The target is the SH3 and multiple ankyrin repeat domains 2-like protein of Paramuricea clavata, possibly a single domain of it, and the binder is a 126-residue nanobody. Every structure here is computed, and every verdict on binding is a prediction from the modelled interface, not a measurement.

Target sequence: MTTSLPSIHSIPLPSTPQTTKPLPQLPIKPPPQTEEDKQAIYEAISRFPQDLSGLGVADVSRLLGYLNLSDYVQTFENELIDGMMLVGLDQESLESLGVKPFHCKKLLDFIGGWRPRA

Starting nanobody: QVQLVESGGGLVQAGDSLRLSCAASGRTFSNFAMGWFRQALGKEREFVAVISSNGNRTYYTDSVKGRFTISRDNAKNTVYLQMNSLKPEDTAVYYCARGLIKYASGLYRADDYVYWGQGTQVTVSS

Backbone model:
Amino acid sequence: MTTSLPSIHSIPLPSTPQTTKPLPQLPIKPPPQTEEDKQAIYEAISRFPQDLSGLGVADVSRLLGYLNLSDYVQTFENELIDGMMLVGLDQESLESLGVKPFHCKKLLDFIGGWRPRA
Amino acid sequence: QVQLVESGGGLVQAGDSLRLSCAASGRTFSNFAMGWFRQALGKEREFVAVISSNGNRTYYTDSVKGRFTISRDNAKNTVYLQMNSLKPEDTAVYYCARGLIKYASGLYRADDYVYWGQGTQVTVSS
């Protein structure tokens, strides 16, 4: 229904000059992510199989979302990248899909079996 | 603490429409995908629809495509499910749920969601 949201990220905090010790912070602060949320995310990530080759396209999109790589979901879906294709990608292939180098390392480590520890 | 309260359920006849609402309290509603699930008597809870945190992506289970529309109003911390052309097969308790992440793609598993409402009954008589 609404065509767009005014993003809280689009409403900047008041700009302050850089100083050696900051002014007292405004009383409004962003709510923290709970430890329960973080634990649930780690558990969801841990449920992905070590061998990713069996994932469908939607499962690859889900993985990208959990790894905070969702900027690439549309590109991967458009190229119909499933698990079999995913496990065969290398650095050069990922960069050709527009994946930034630091993100390539994160994804390649995960493909190679690395999982975050709580 | 996040709390989710569904409303708008009821008894209707086949072909009717209903609009479900889910009011969220607590932190960071606008940072998470929101989903609707349903559970018919004697069946497991099943995915119905999901919307991304900013509302720009929606996904539906096949049996409701073209009839149901998920939407959200982040200023009101509310997610909606507009259900048109209701069928007896849509009879279920409908639950709204807050996802673990902001994106909706692939989030049709219940274990992608961490907070659940208590549900609202929708009954569609033939």

Numbering runs sequentially along each chain, with no antibody scheme. The starting design meets a helical surface of the target mostly through CDR3. Its L100 lies against target A40, I41 and Y66, with I101 over G65 and Y66. Binder R98 forms a salt bridge with D37, while D112 forms one with R62 and hydrogen-bonds to Y66. Binder R109 also rests against R62, despite their like charges.

Further along the target, binder Y103 touches S70, S105 hydrogen-bonds to S61 and E77, and Y108 leans on A58. Outside CDR3, binder R27 meets P31 and R57 hydrogen-bonds to Q74.

## Design 1: F32L

F32L, in CDR1, is predicted to be helpful. The phenylalanine only grazes target D37, and the leucine holds no lasting contact. The pose shifts, bringing binder L100 against D37 and L107 against R62, while Y108 leaves A58. The benefit seems indirect, perhaps because a smaller side chain lets CDR3 settle differently. L32 is carried forward.

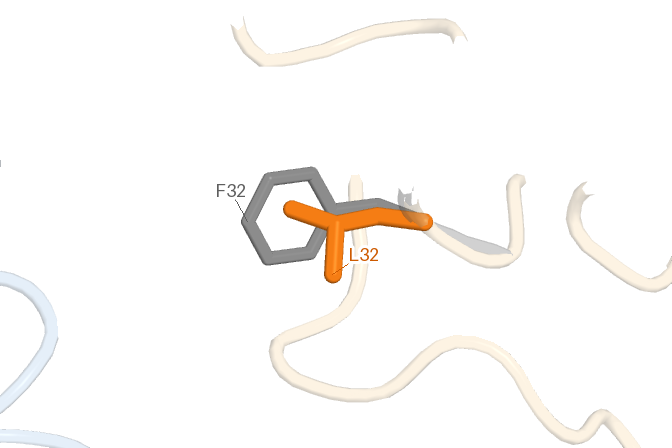
F32L, with the old binder laid onto the new pose and no target residue near enough to draw; close-ups show the old side chain in gray, the new in orange and target residues in blue. These views use one predicted model apiece and draw its polar contacts as dashes; the text goes by what most predictions agree on, which may be fewer bonds.

## Design 2: G106T

G106T, in CDR3, brings a large predicted loss against the best design so far. The glycine backbone hydrogen-bonds to target R62, but with threonine the nanobody finds no reliable placement. A branched side chain may not fit so near the helix, or the loop may need a bend that glycine adopts more easily. G106 stays.

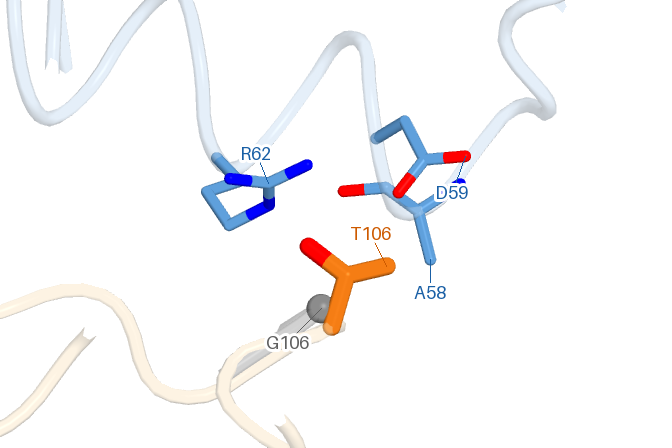
G106T laid onto the earlier design's pose, with target A58, D59 and R62.

## Design 3: Y103D

With Y103D, in CDR3, computed binding goes up. In the best design so far the tyrosine rests on target V73, whereas the aspartate sits against S70. As the pose adjusts, binder D112 presses closer to R62, and the L100–D37 and L107–R62 contacts disappear. A short polar side chain may suit the serine's surroundings better than a bulky ring. D103 is kept alongside L32.

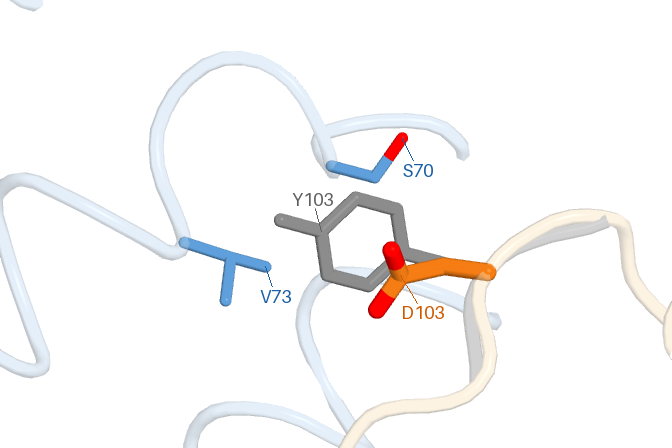
Y103D near target S70 and V73, with the old binder laid onto the new pose.

## Design 4: Y108E

Y108E, in CDR3, is predicted to be harmless, with no real gain either. The tyrosine here lies against L5 and I8 near the target's N-terminus, and the glutamate finds no stable partner. A shift restores the L100–D37 and L107–R62 contacts and loosens binder D112 against R62. The ring's hydrophobic contacts appear dispensable, but Y108 is retained.

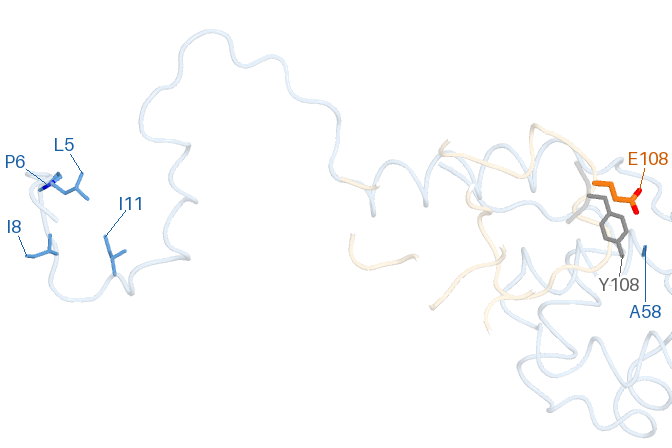
Y108E with target L5, P6, I8, I11 and A58.

## Design 5: L100V

L100V, in CDR3, comes out far behind in the prediction. Leucine fills the hydrophobic patch made by target A40, I41 and Y66, and the valine design has no dependable pose. Valine is shorter and branches next to the backbone, so it probably cannot fill the patch in the same way. Leucine remains.

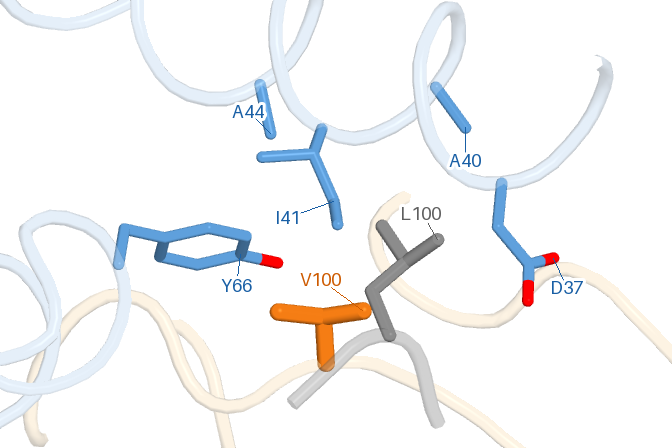
L100V laid onto the earlier design's pose, with target D37, A40, I41, A44 and Y66.

## Design 6: S105G

S105G, in CDR3, is a predicted gain. The serine's hydrogen bond to target E77 gives way to a backbone-to-backbone hydrogen bond between the glycine and R62. In the shifted pose CDR2 contributes more: binder Y59 lies against E77 and hydrogen-bonds to it, and R57 meets V73.

Removing the side chain plausibly lets the loop approach the helix, with Y59 taking over at E77. The best design so far now carries L32, D103 and G105.

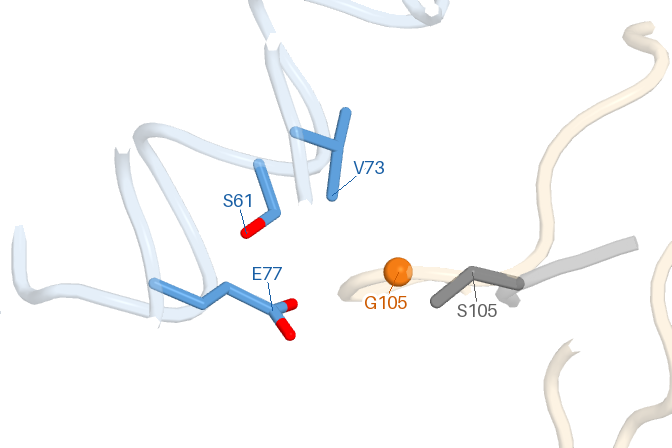
S105G with target S61, V73 and E77.

## Design 7: Y113K

Computed binding goes down sharply with Y113K, in CDR3. The tyrosine has no persistent contact with the target, yet the lysine design cannot be placed with confidence. Contacts do not explain this, though the ring may support the loop from within the nanobody. Y113 is left in place.

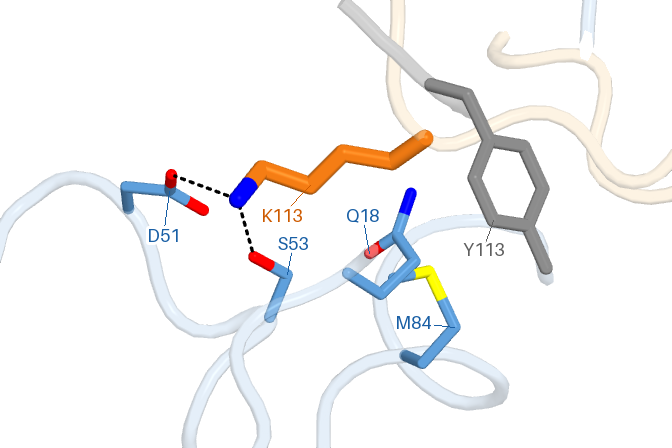
Y113K with target Q18, D51, S53 and M84.

## Design 8: G106D

G106D is predicted to be very harmful. Glycine only skims target A58, S61 and R62, and aspartate skims these plus E77. The pose moves, breaking the G105–R62 backbone bond and the hydrogen bonds that binder T28 and R98 make to Q33 in the best design so far. A new backbone hydrogen bond from binder D103 to S70 does not compensate.

As with threonine, a side chain here seems to disturb the loop's fit, and nearby target E77 may also repel the aspartate. The substitution is dropped.

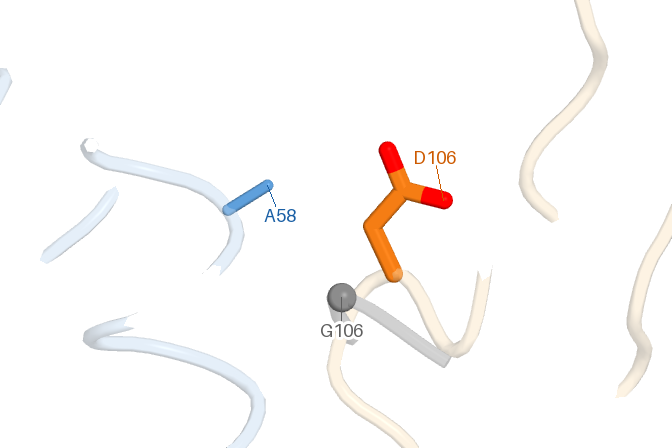
G106D near target A58, with the old binder laid onto the new pose.

## Design 9: R57K

R57K, in CDR2, comes out behind in the prediction. Arginine hydrogen-bonds to the backbone of target S70 and lies along V73, while lysine bonds to Q74 instead. Binder T28, R98 and Y115 also lose touch with Q33 as the pose shifts. The charge is unchanged, so arginine's reach and broad guanidinium group probably matter. R57 stays.

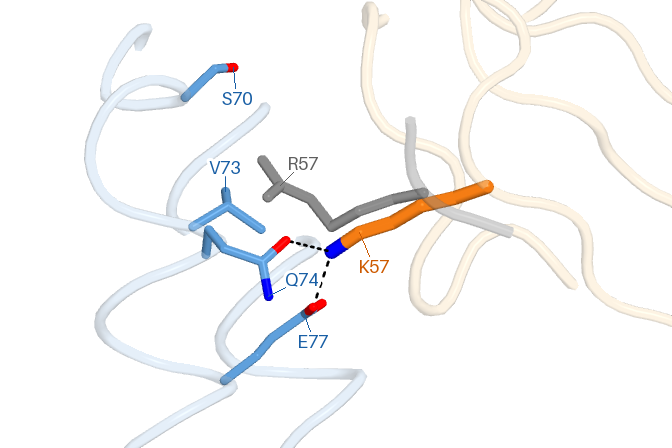
R57K with target S70, V73, Q74 and E77.

## Design 10: Y108S

Y108S leaves computed binding about level. The tyrosine now touches target A58, and the serine keeps no regular contact. Binder T28, R98 and Y115 again slip off Q33, this time at no evident cost, which suggests those contacts are secondary. Position 108 has tolerated both glutamate and serine, and the best design so far is unchanged.

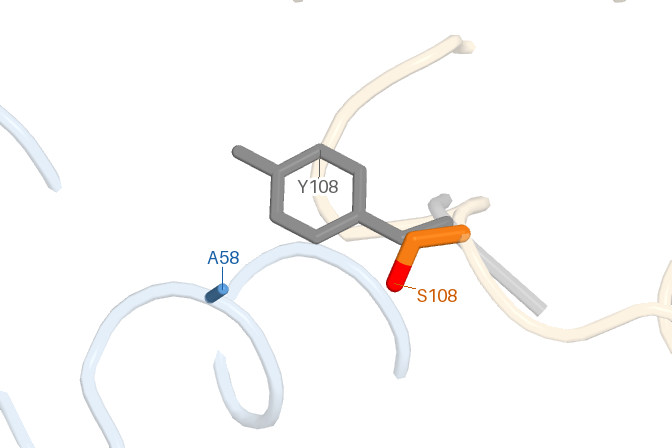
Y108S with target A58.

## Design 11: R98N

A large predicted loss follows R98N, in CDR3. Arginine makes a salt bridge with target D37 and a hydrogen bond to Q33, and the short, neutral asparagine holds neither. Binder T28 and Y115 leave Q33 too. Since Y108S sheds the same Q33 contacts without a predicted penalty, the missing salt bridge is the likelier cause. R98 is retained.

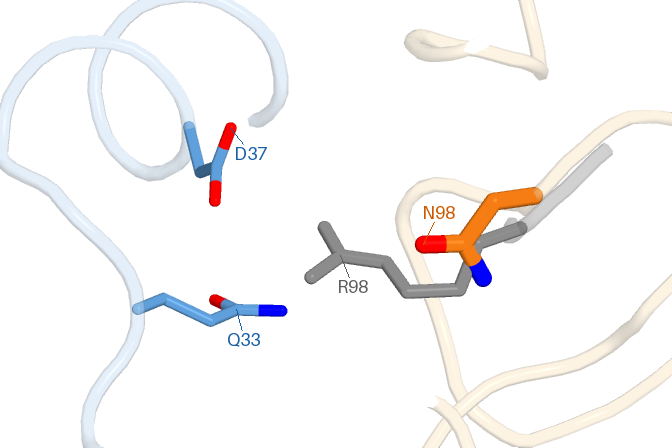
R98N with target Q33 and D37.

## Design 12: D112L

D112L, in CDR3, is predicted to be severely harmful. Aspartate nestles against target R62 and Y66, forming a salt bridge with the first and a hydrogen bond with the second. Leucine can make neither bond, and no convincing pose emerges. The acid may also offset the repulsion between binder R109 and target R62. D112 remains.

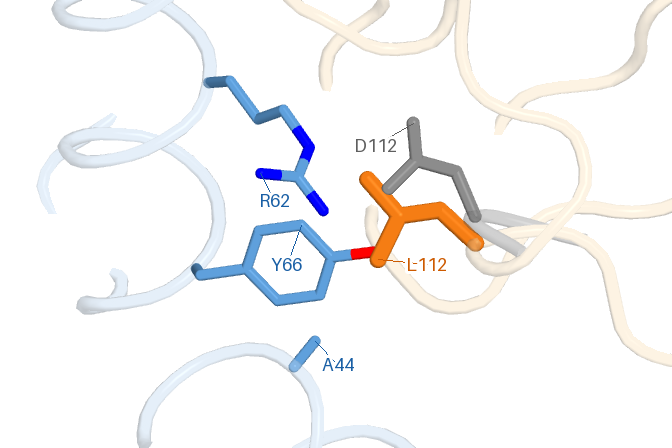
D112L laid onto the earlier design's pose, with target A44, R62 and Y66.

## Design 13: G105V

With G105V, computed binding goes down steeply. Valine touches target S61 and V73 but gives up the backbone bond to R62. In the shifted pose binder Y59 loses E77 and T28 loses Q33, while D103 gains a hydrogen bond to S70 and D111 moves against R47. Glycine ranks above both serine and valine, suggesting that close backbone approach is worth more here than side-chain contact. G105 stays.

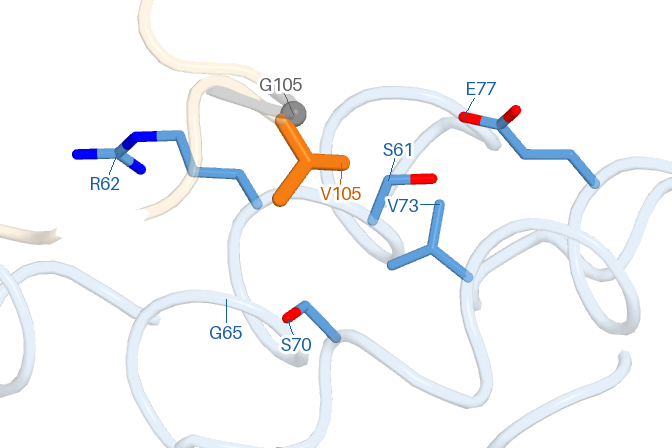
G105V with target S61, R62, G65, S70, V73 and E77, the old binder laid onto the new pose.

## Design 14: G106F

G106F falls far behind in the prediction. Where glycine only brushes the target, the ring settles on A58. The pose shifts so that binder Y108 reaches D59 and R62, and D103 hydrogen-bonds to S70. Meanwhile binder D112 loosens against R62, and T28 and R98 lose their bonds to Q33. Polar, acidic and aromatic replacements all fare badly, pointing to a need for glycine itself, which is kept.

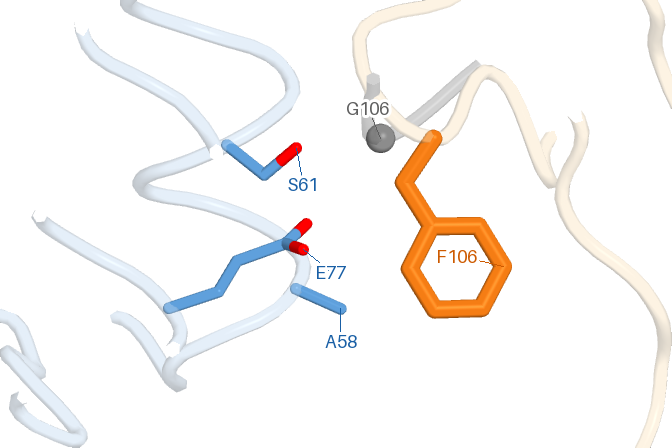
G106F with target A58, S61 and E77, the old binder laid onto the new pose.

## Design 15: Y113N

Y113N gives a large predicted loss. The tyrosine offers no steady grip on the target to lose, yet the asparagine design has no trustworthy pose. A neutral replacement fares as poorly as lysine, so charge alone is an unlikely explanation, and a structural role for the ring remains plausible. Tyrosine stays.

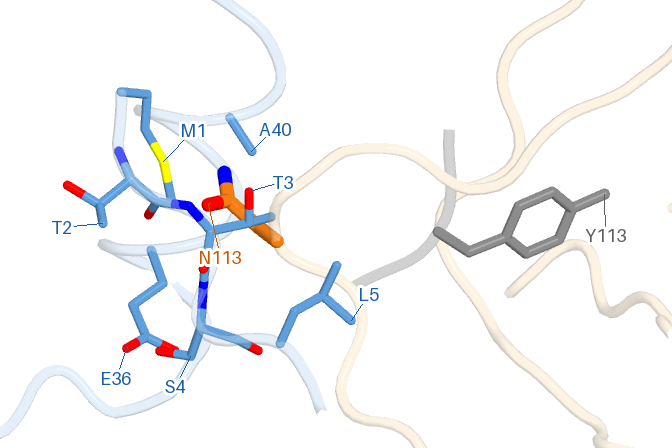
Y113N laid onto the earlier design's pose, with target M1, T2, T3, S4, L5, E36 and A40.

## Design 16: L100F

L100F is predicted to be strongly harmful. Leucine contacts target D37, A40, I41 and Y66. Phenylalanine still reaches the last three, but the nanobody adopts a different pose. With valine also losing, this patch appears to select for size and shape as well as hydrophobicity. L100 is kept.

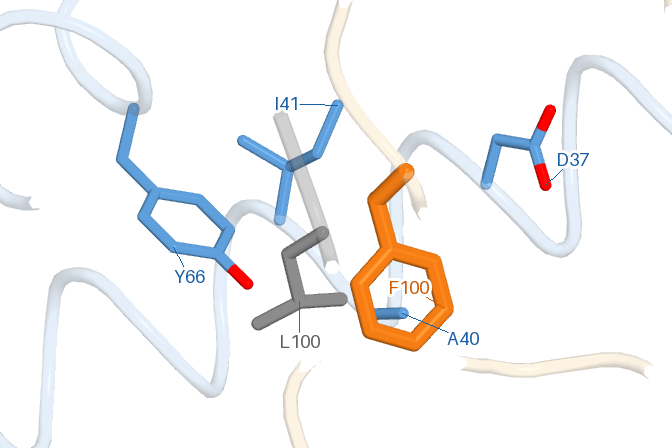
L100F with target D37, A40, I41 and Y66.

## What the predictions favor

The overall best is design 6, combining F32L, Y103D and S105G. It comes out far ahead of the start in the prediction, with a confidently modelled interface.

Final nanobody: QVQLVESGGGLVQAGDSLRLSCAASGRTFSNLAMGWFRQALGKEREFVAVISSNGNRTYYTDSVKGRFTISRDNAKNTVYLQMNSLKPEDTAVYYCARGLIKDAGGLYRADDYVYWGQGTQVTVSS

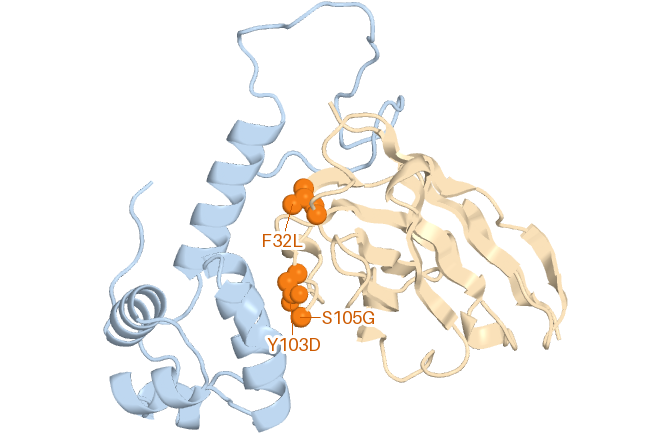
The whole final complex, with the target in pale blue, the binder in pale orange and side chains that differ from the start as orange spheres.

The predictions favor a CDR3 that pairs a fitted hydrophobic contact with complementary charges. Binder position 100 wants leucine against target A40, I41 and Y66. Position 98 wants arginine to meet D37, and position 112 an aspartate to engage R62 and Y66. Glycines at binder 105 and 106 appear to let the loop lie close to the helix around S61 and R62.

Around this core, the models prefer binder R57 beside target S70 and V73, aspartate over tyrosine at 103, and leucine over phenylalanine at 32. Binder I101, Y59 and D111 also contribute contacts, with G65 and Y66, E77 and R47 respectively, but are untested. Position 108 is tolerant.

The changes to avoid, on these predictions, are side chains at binder 105 or 106, a smaller or larger residue at 100, and loss of the charge at 98 or 112. Binder Y113 is also best left alone, even though it makes no lasting contact with the target.